# A minibinder against dihydrofolate reductase, mutant by mutant

Our target was a dihydrofolate reductase from Verrucomicrobiota.

Target sequence: MITIVAMTPSRVIGYRNAIPWRLPEDLRWFKQTTLGHPVLMGRKTFESLGKPLRGRANLVVSRTFSFDGVEMIPSLARFEPGRYEREVFVIGGAEIYRALLARCRQLLVTHIKAEYPGDAFFPAYEHLFRPTEEICDAGEFRIVRYERVEKMPQAEKCRK

Starting binder sequence: MSDEEIFKKLTQEEFDELLESGAIQSLEDLLREAGKNGLIPKEVRDAVKESVKNEEAKEKALEVLEKYFKKGKLSQRLMNRLLNLIFLQ

This is the structural model for those sequences.
């Protein structure tokens, strides 16, 4: 799974179920990046979108929610991303990011340069991931790829 | 006294709740309901309506959205929803 997220320097990702910034070029990046992939989100994130994202399988974590054109995921513990032909993107919100952070192999982080007030935050991630590529710097934000810090597999140990 | 003053319009908070309920599923319905409640300028509605045609129309709609947002004529939540409908879909 790959996380895609935009955050402030203090890791703000939302305020009162809304996004406190206006960055249409980040929205274009999000669409271009996620198009044709499954996108996994919490119910509050889906409600803020208002309808399913076109050209993407919409997966919503809920036991009681139902919406035409959406696949309901009743349990993250039993969620199997390998069932999908393409990489699953985790798109929020804060509880979903927190629950799935350790199961993602990559983060695509839009670092917004300005601070904004917020009540929803991305979890601390630098202990699990390292930056590997600056994808772009667009003045108001920069986009950075992070990859999971890998441990050496036991099967790859040098044979004597 | 206008008819709008006699028949209470939805507040921004009430309109935000309507948006979050999923009751408004189309751009046309969104623009109609926001217009009825005085929450979106006509120039914005017209520009957003045109934005579905091509990328130039989307850029024009963005210019109009920014103009009215700076004037305080669009709430942050309505601005976010319009941007999502124009650019995420």
């Amino acid at each position: 799974m790959i996380t895609i997220v935009a955050m402030t320097p203090s890791r703000v990702i939302g305020y009162r179920n809304a996004i406190p910034w206006r960055l249409p070029e980040d929205l274009r990046w999000f669409k271009q990046t996620t198009l044709g992939h499954p996108v996994l989100m919490g119910r509050k994130t889906f409600e803020s979108l208002g309808k399913p994202l076109r050209g993407r399988a919409n997966l919503v974590v809920s036991r009681t929610f139902s919406f035409d054109g959406v696949e309901m995921i009743p349990s993250l513990a039993r969620f199997e991303p390998g069932r999908y032909e393409r990489e699953v993107f985790v798109i929020g919100g804060a509880e979903i990011y927190r629950a799935l952070l350790a199961r993602c192999r990559q983060l695509l982080v839009t670092h917004i340069k300005a601070e904004y007030p917020g009540d929803a935050f991305f979890p601390a991630y630098e202990h699990l991931f390292r930056p590997t590529e600056e994808i772009c710097d667009a003045g108001e934000f920069r986009i950075v790829r992070y990859e999971r810090v890998e441990k050496m597999p036991q099967a790859e140990k040098c044979r004597k | 006294m206008s008819d709008e003053e006699i028949f209470k319009k939805l507040t921004q908070e009430e309109f935000d709740e309507l948006l979050e309920s999923g009751a408004i599923q189309s751009l046309e319905d969104l623009l109609r309901e926001a217009g009825k409640n005085g929450l979106i300028p006509k120039e914005v509605r017209d520009a957003v309506k045109e934005s579905v045609k091509n990328e130039e129309a989307k850029e024009k709609a963005l210019e109009v959205l920014e103009k009215y947002f700076k004037k305080g004529k669009l709430s942050q939540r309505l601005m976010n929803r319009l941007l999502n409908l124009i650019f995420l879909q």

Every structure and binding outcome here came from prediction, and none was measured.

## 1. R81T

With the starting design as our incumbent, R81T lowered predicted affinity. The binder's R81, on helix 6, had lain against the target's L49 and G50. Threonine was probably too short to cover that surface, although the mutant gave us no reliable pose to check.

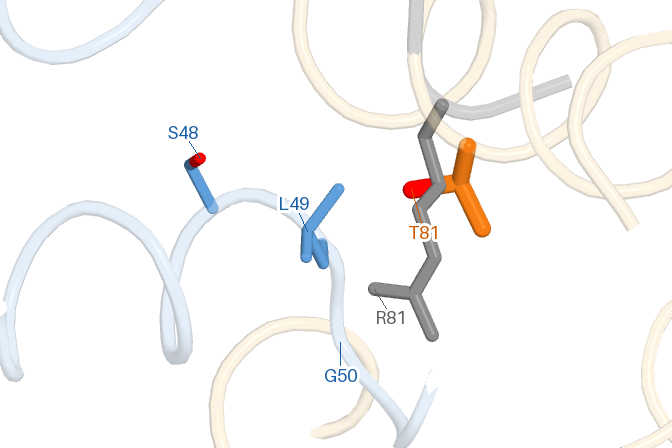
R81T beside target S48, L49 and G50, with the old side chain in gray, the new one in orange and target residues in blue. Here and below, any dashes link polar atoms that lie close in one sampled model; the description keeps to bonds found in a majority of the models.

## 2. L62F

The L62F mutant's predicted grip on the target was far tighter than before. On binder helix 5, leucine had touched only the target's P24, whereas phenylalanine reached both P24 and R22. A broad, flat ring can rest against proline and the hydrocarbon stretch of arginine, which plausibly explained the gain. This mutant became the incumbent.

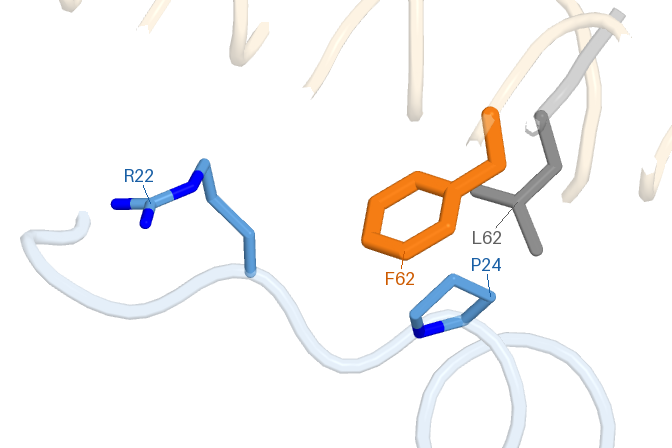
L62F with target R22 and P24.

## 3. F69Y+F87L

Next came F69Y+F87L on the binder, and computed binding was far down against the incumbent. F69, on helix 5, had leaned on the target's R22, while F87, on helix 6, had covered its P24, L27 and R28. One mutation added a hydroxyl and the other removed a ring. With two changes and no trustworthy pose, we could not divide the blame.

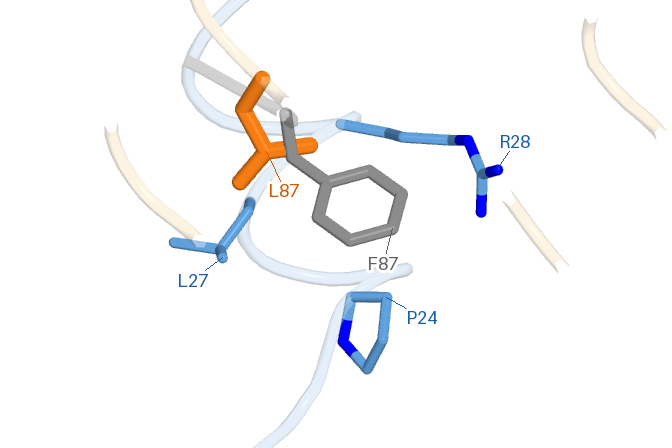
F87L laid onto the earlier design's pose, with target P24, L27 and R28.

## 4. F62Q+F69E

After F62Q+F69E, the binder showed a large loss in predicted affinity relative to the incumbent. Both helix 5 rings had rested on the target's R22, and F62 on its P24 too. You might expect glutamate to pair with that arginine, but no dependable complex emerged. Apparently these polar side chains could not together replace the aromatic packing.

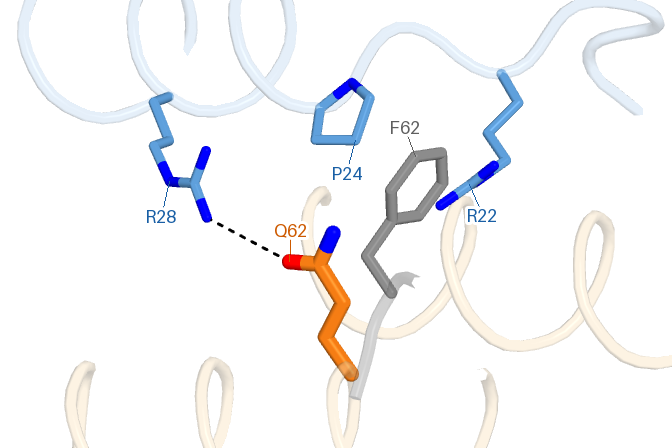
F62Q with target R22, P24 and R28.

## 5. F87N

F87N made predicted binding much weaker. Here the binder's F87 changed alone, so the loss belonged to that position. The mutant could not be placed with confidence, but small, polar asparagine was presumably a poor cover for the patch formed by the target's P24, L27 and R28.

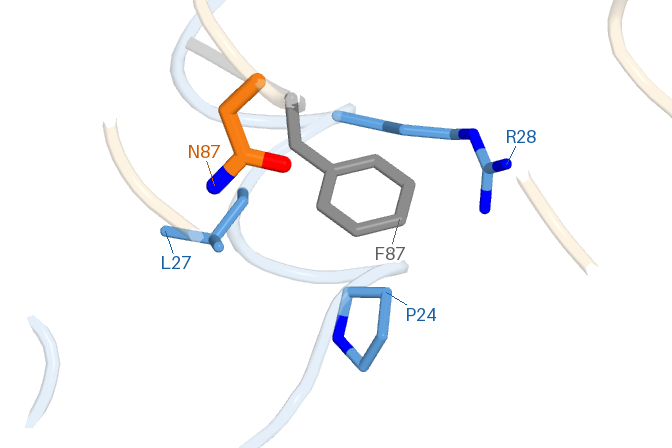
F87N overlaid on the earlier design's pose, near target P24, L27 and R28.

## 6. L85Y

With the incumbent as the baseline, L85Y raised predicted affinity. This helix 6 position lay against the target's K51 both before and after, so no new partner explained the gain. Perhaps the ring offered lysine's long side chain a broader face. L85Y was carried forward alongside L62F.

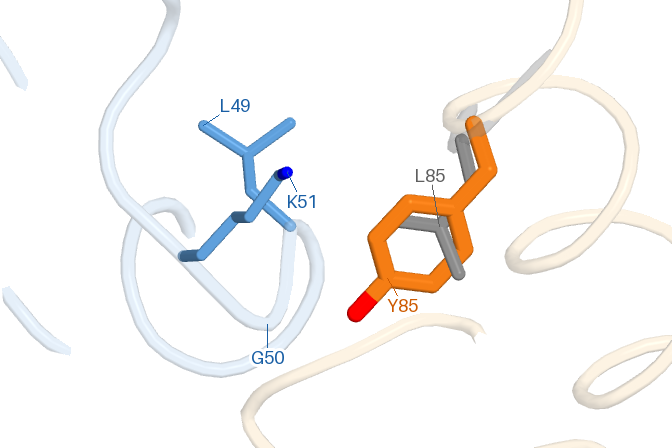
L85Y with target L49, G50 and K51.

## 7. Q76Y

The Q76Y mutant's modelled grip was looser than the incumbent's. From binder helix 6, glutamine had hydrogen-bonded to the backbone of the target's I19 and nestled against I19 and P20. Tyrosine kept only the P20 contact. The missing bond, an awkward fit for the bulky ring, or both could have been responsible.

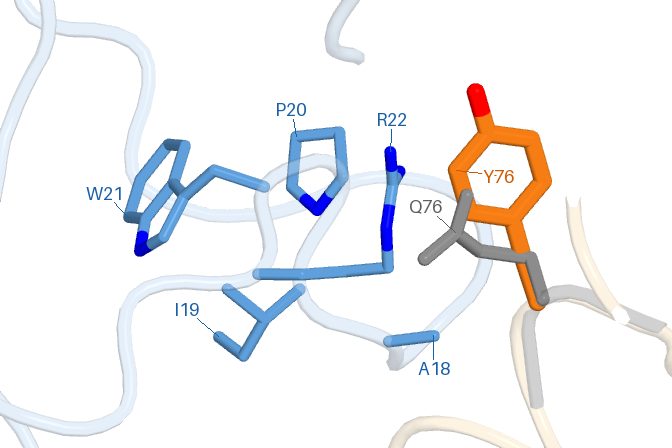
Q76Y beside the target loop from A18 to R22.

## 8. E59D+F87T

With E59D+F87T on the binder, predicted binding fell far below the incumbent's. E59, on helix 5, had only grazed the target's R28, whereas F87 had been seated on P24, L27 and R28. Given F87N, losing the ring was the likelier cause, but neither mutation was tested alone and the pose was uncertain.

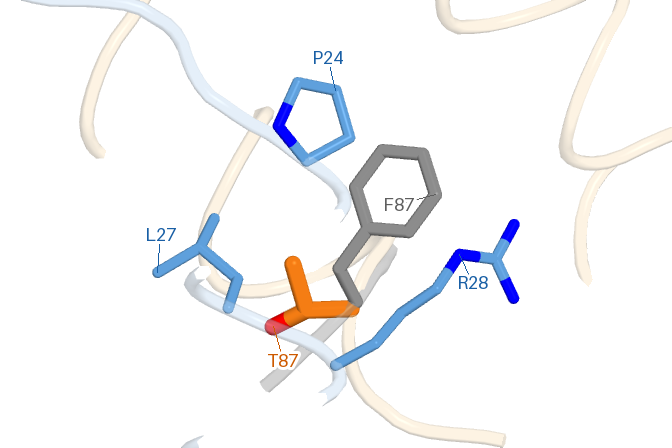
F87T placed on the earlier design's pose, with target P24, L27 and R28.

## 9. Q25M+Q76A

After Q25M+Q76A, we saw a large loss in computed affinity. The binder's loop residue 25 traded the target's F67 for G50, while alanine at 76 gave up the bond to I19 and merely brushed A18. Elsewhere, binder E20 lost its hydrogen bond to target N17, and binder R81 lost its bond to the E47 backbone and its packing against L49. Together, the mutations seemed to unsettle a wider stretch of interface.

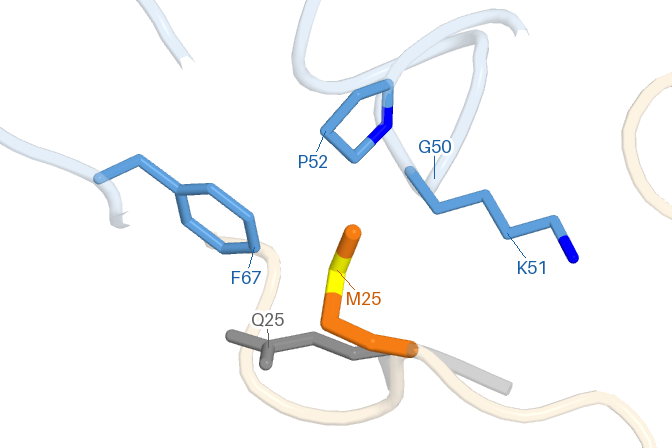
Q25M with target G50, K51, P52 and F67.

## 10. Q76V

Q76V made predicted binding about the same, and the incumbent stayed. Valine only skimmed the target's A18 and I19, and its side chain could not form glutamine's hydrogen bond. That bond therefore looked dispensable, which suggested that tyrosine's trouble had been its bulk or shape. The contacts did not reveal how valine made up the difference.

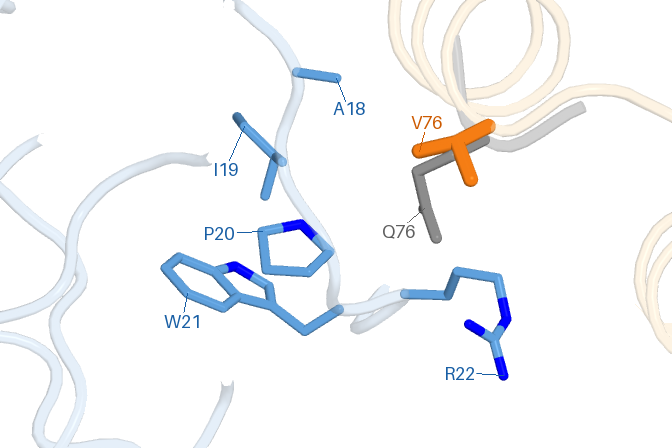
Q76V beside target residues A18 through R22.

## 11. Q25N+L83Y

Relative to the incumbent, Q25N+L83Y sharply lowered predicted affinity. Binder Q25 had touched the target's F67, and L83, on helix 6, had sat against its R22. Tyrosine may have crowded an arginine already surrounded by binder side chains, but without a credible pose or separate mutants, that remained a guess.

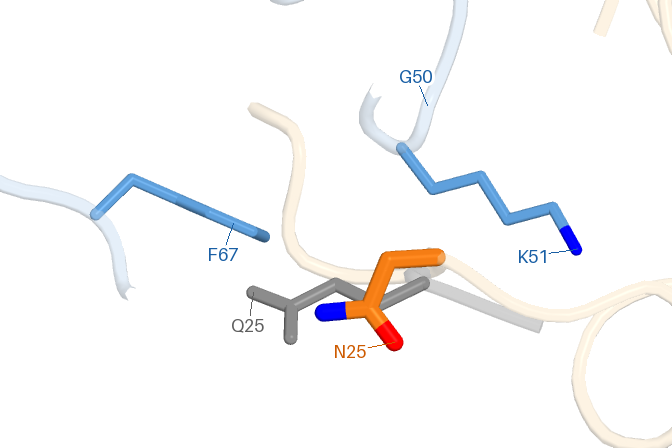
Q25N laid onto the earlier design's pose, with target G50, K51 and F67.

## 12. Y85H

The Y85H mutant's predicted grip was hardly tighter or looser than before, so tyrosine stayed. Histidine made only glancing contact with the target's K51, and binder R81 lost its hydrogen bonds to the backbone of target E47 and S48. The thinner contacts did not explain the tie, though they again hinted that some hydrogen bonds counted for little.

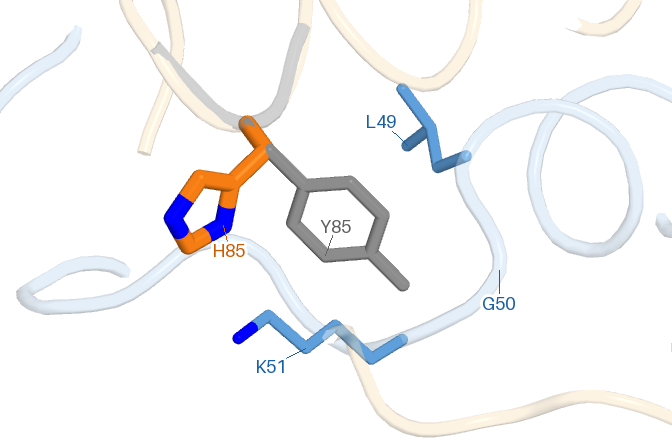
Y85H with target L49, G50 and K51.

## 13. L88Q

L88Q made computed binding far weaker. At the end of binder helix 6, leucine had tucked against the target's F30 and L53, with its backbone hydrogen-bonded to R56. No convincing pose remained. Glutamine could in principle keep a backbone bond, so the likelier problem was a polar amide among hydrophobic neighbours.

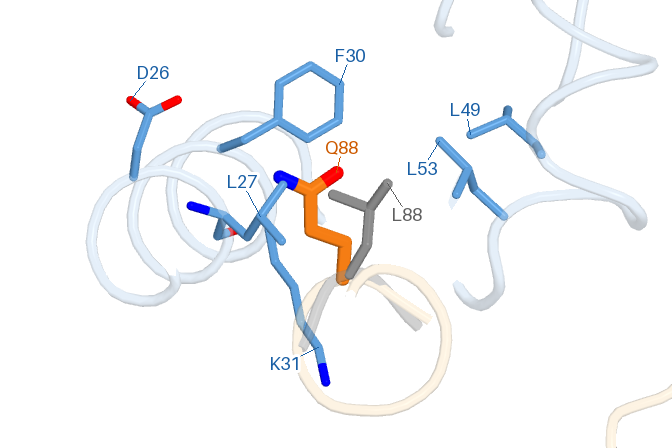
L88Q overlaid on the earlier design's pose, among target residues including L27, F30 and L53.

## 14. E55Y

E55Y on the binder sent predicted binding down versus the incumbent. The helix 5 glutamate had formed a salt bridge with the target's R28, which tyrosine scarcely reached. A close approach of like charges, binder K58 and target K31, also disappeared, but any relief apparently fell short of repaying the lost charge pair.

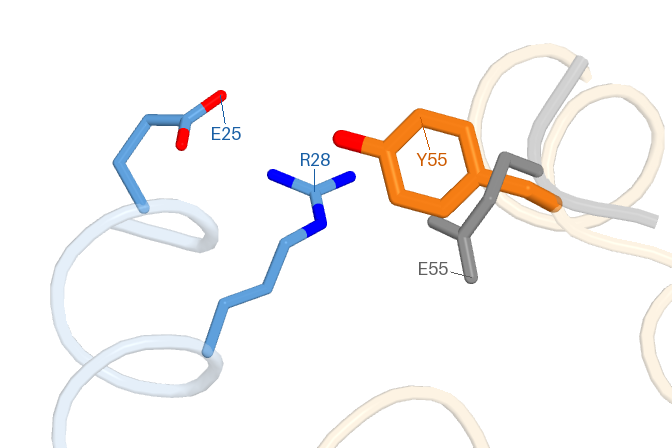
E55Y with target E25 and R28.

## 15. F69R

After F69R, the binder showed a loss in modelled affinity. The new arginine still lay against the target's R22, but now two positive charges sat close together. That repulsion probably outweighed the hydrogen bonds gained elsewhere, from binder Q76 to target R22 and from binder R77 to the target's N17 backbone.

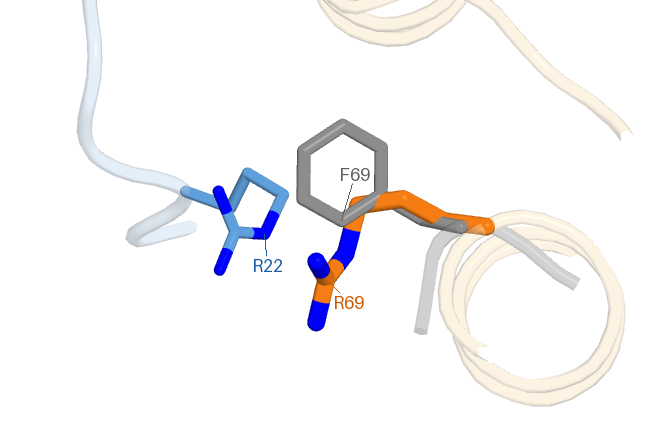
F69R with target R22.

## 16. Q25N+N84F

Against the incumbent, Q25N+N84F raised predicted affinity, and both mutations were kept. On binder helix 6, N84 had hardly met the target's L27, S48 and L49, while phenylalanine pressed against all three and I19 as well. Binder residue 25 went from packing against target F67 to faint contact with G50, K51 and F67. Filling a largely hydrophobic hollow was the natural explanation, although no mutant isolated N84F.

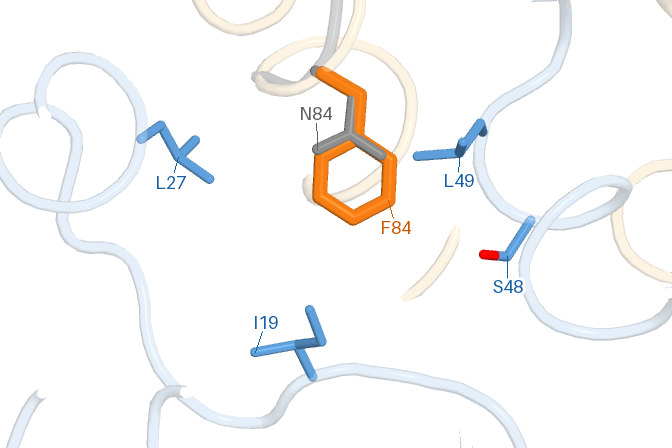
N84F with target I19, L27, S48 and L49.

## What this target wanted from a binder

The best design carried Q25N+L62F+N84F+L85Y. It was predicted to bind far better than the start, with a confidently modelled interface.

Final binder sequence: MSDEEIFKKLTQEEFDELLESGAINSLEDLLREAGKNGLIPKEVRDAVKESVKNEEAKEKAFEVLEKYFKKGKLSQRLMNRLLFYIFLQ

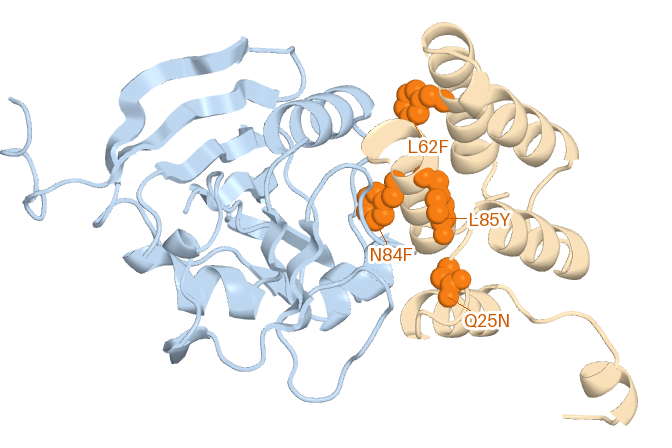
The final complex, with the target in pale blue, the binder in pale orange and side chains that differ from the start as orange spheres.

So what did the predictions favor? Mostly, they favored aromatic and hydrophobic side chains on binder helices 5 and 6. The clearest cases were F62 against the target's P24, F87 over its P24, L27 and R28, and L88 beside its F30 and L53. Binder F84 probably belonged with them, and position 85 did best with a ring, tyrosine or histidine, next to target K51.

Around that core, the predictions preferred binder E55 opposite target R28, an uncharged F69 against target R22, and the long R81 over target L49 and G50. Binder position 76 accepted glutamine or valine, but fared worse with tyrosine. The things to avoid were small or polar replacements for the hydrophobic anchors, a positive charge beside target R22, and the assumption that more hydrogen bonds meant tighter predicted binding.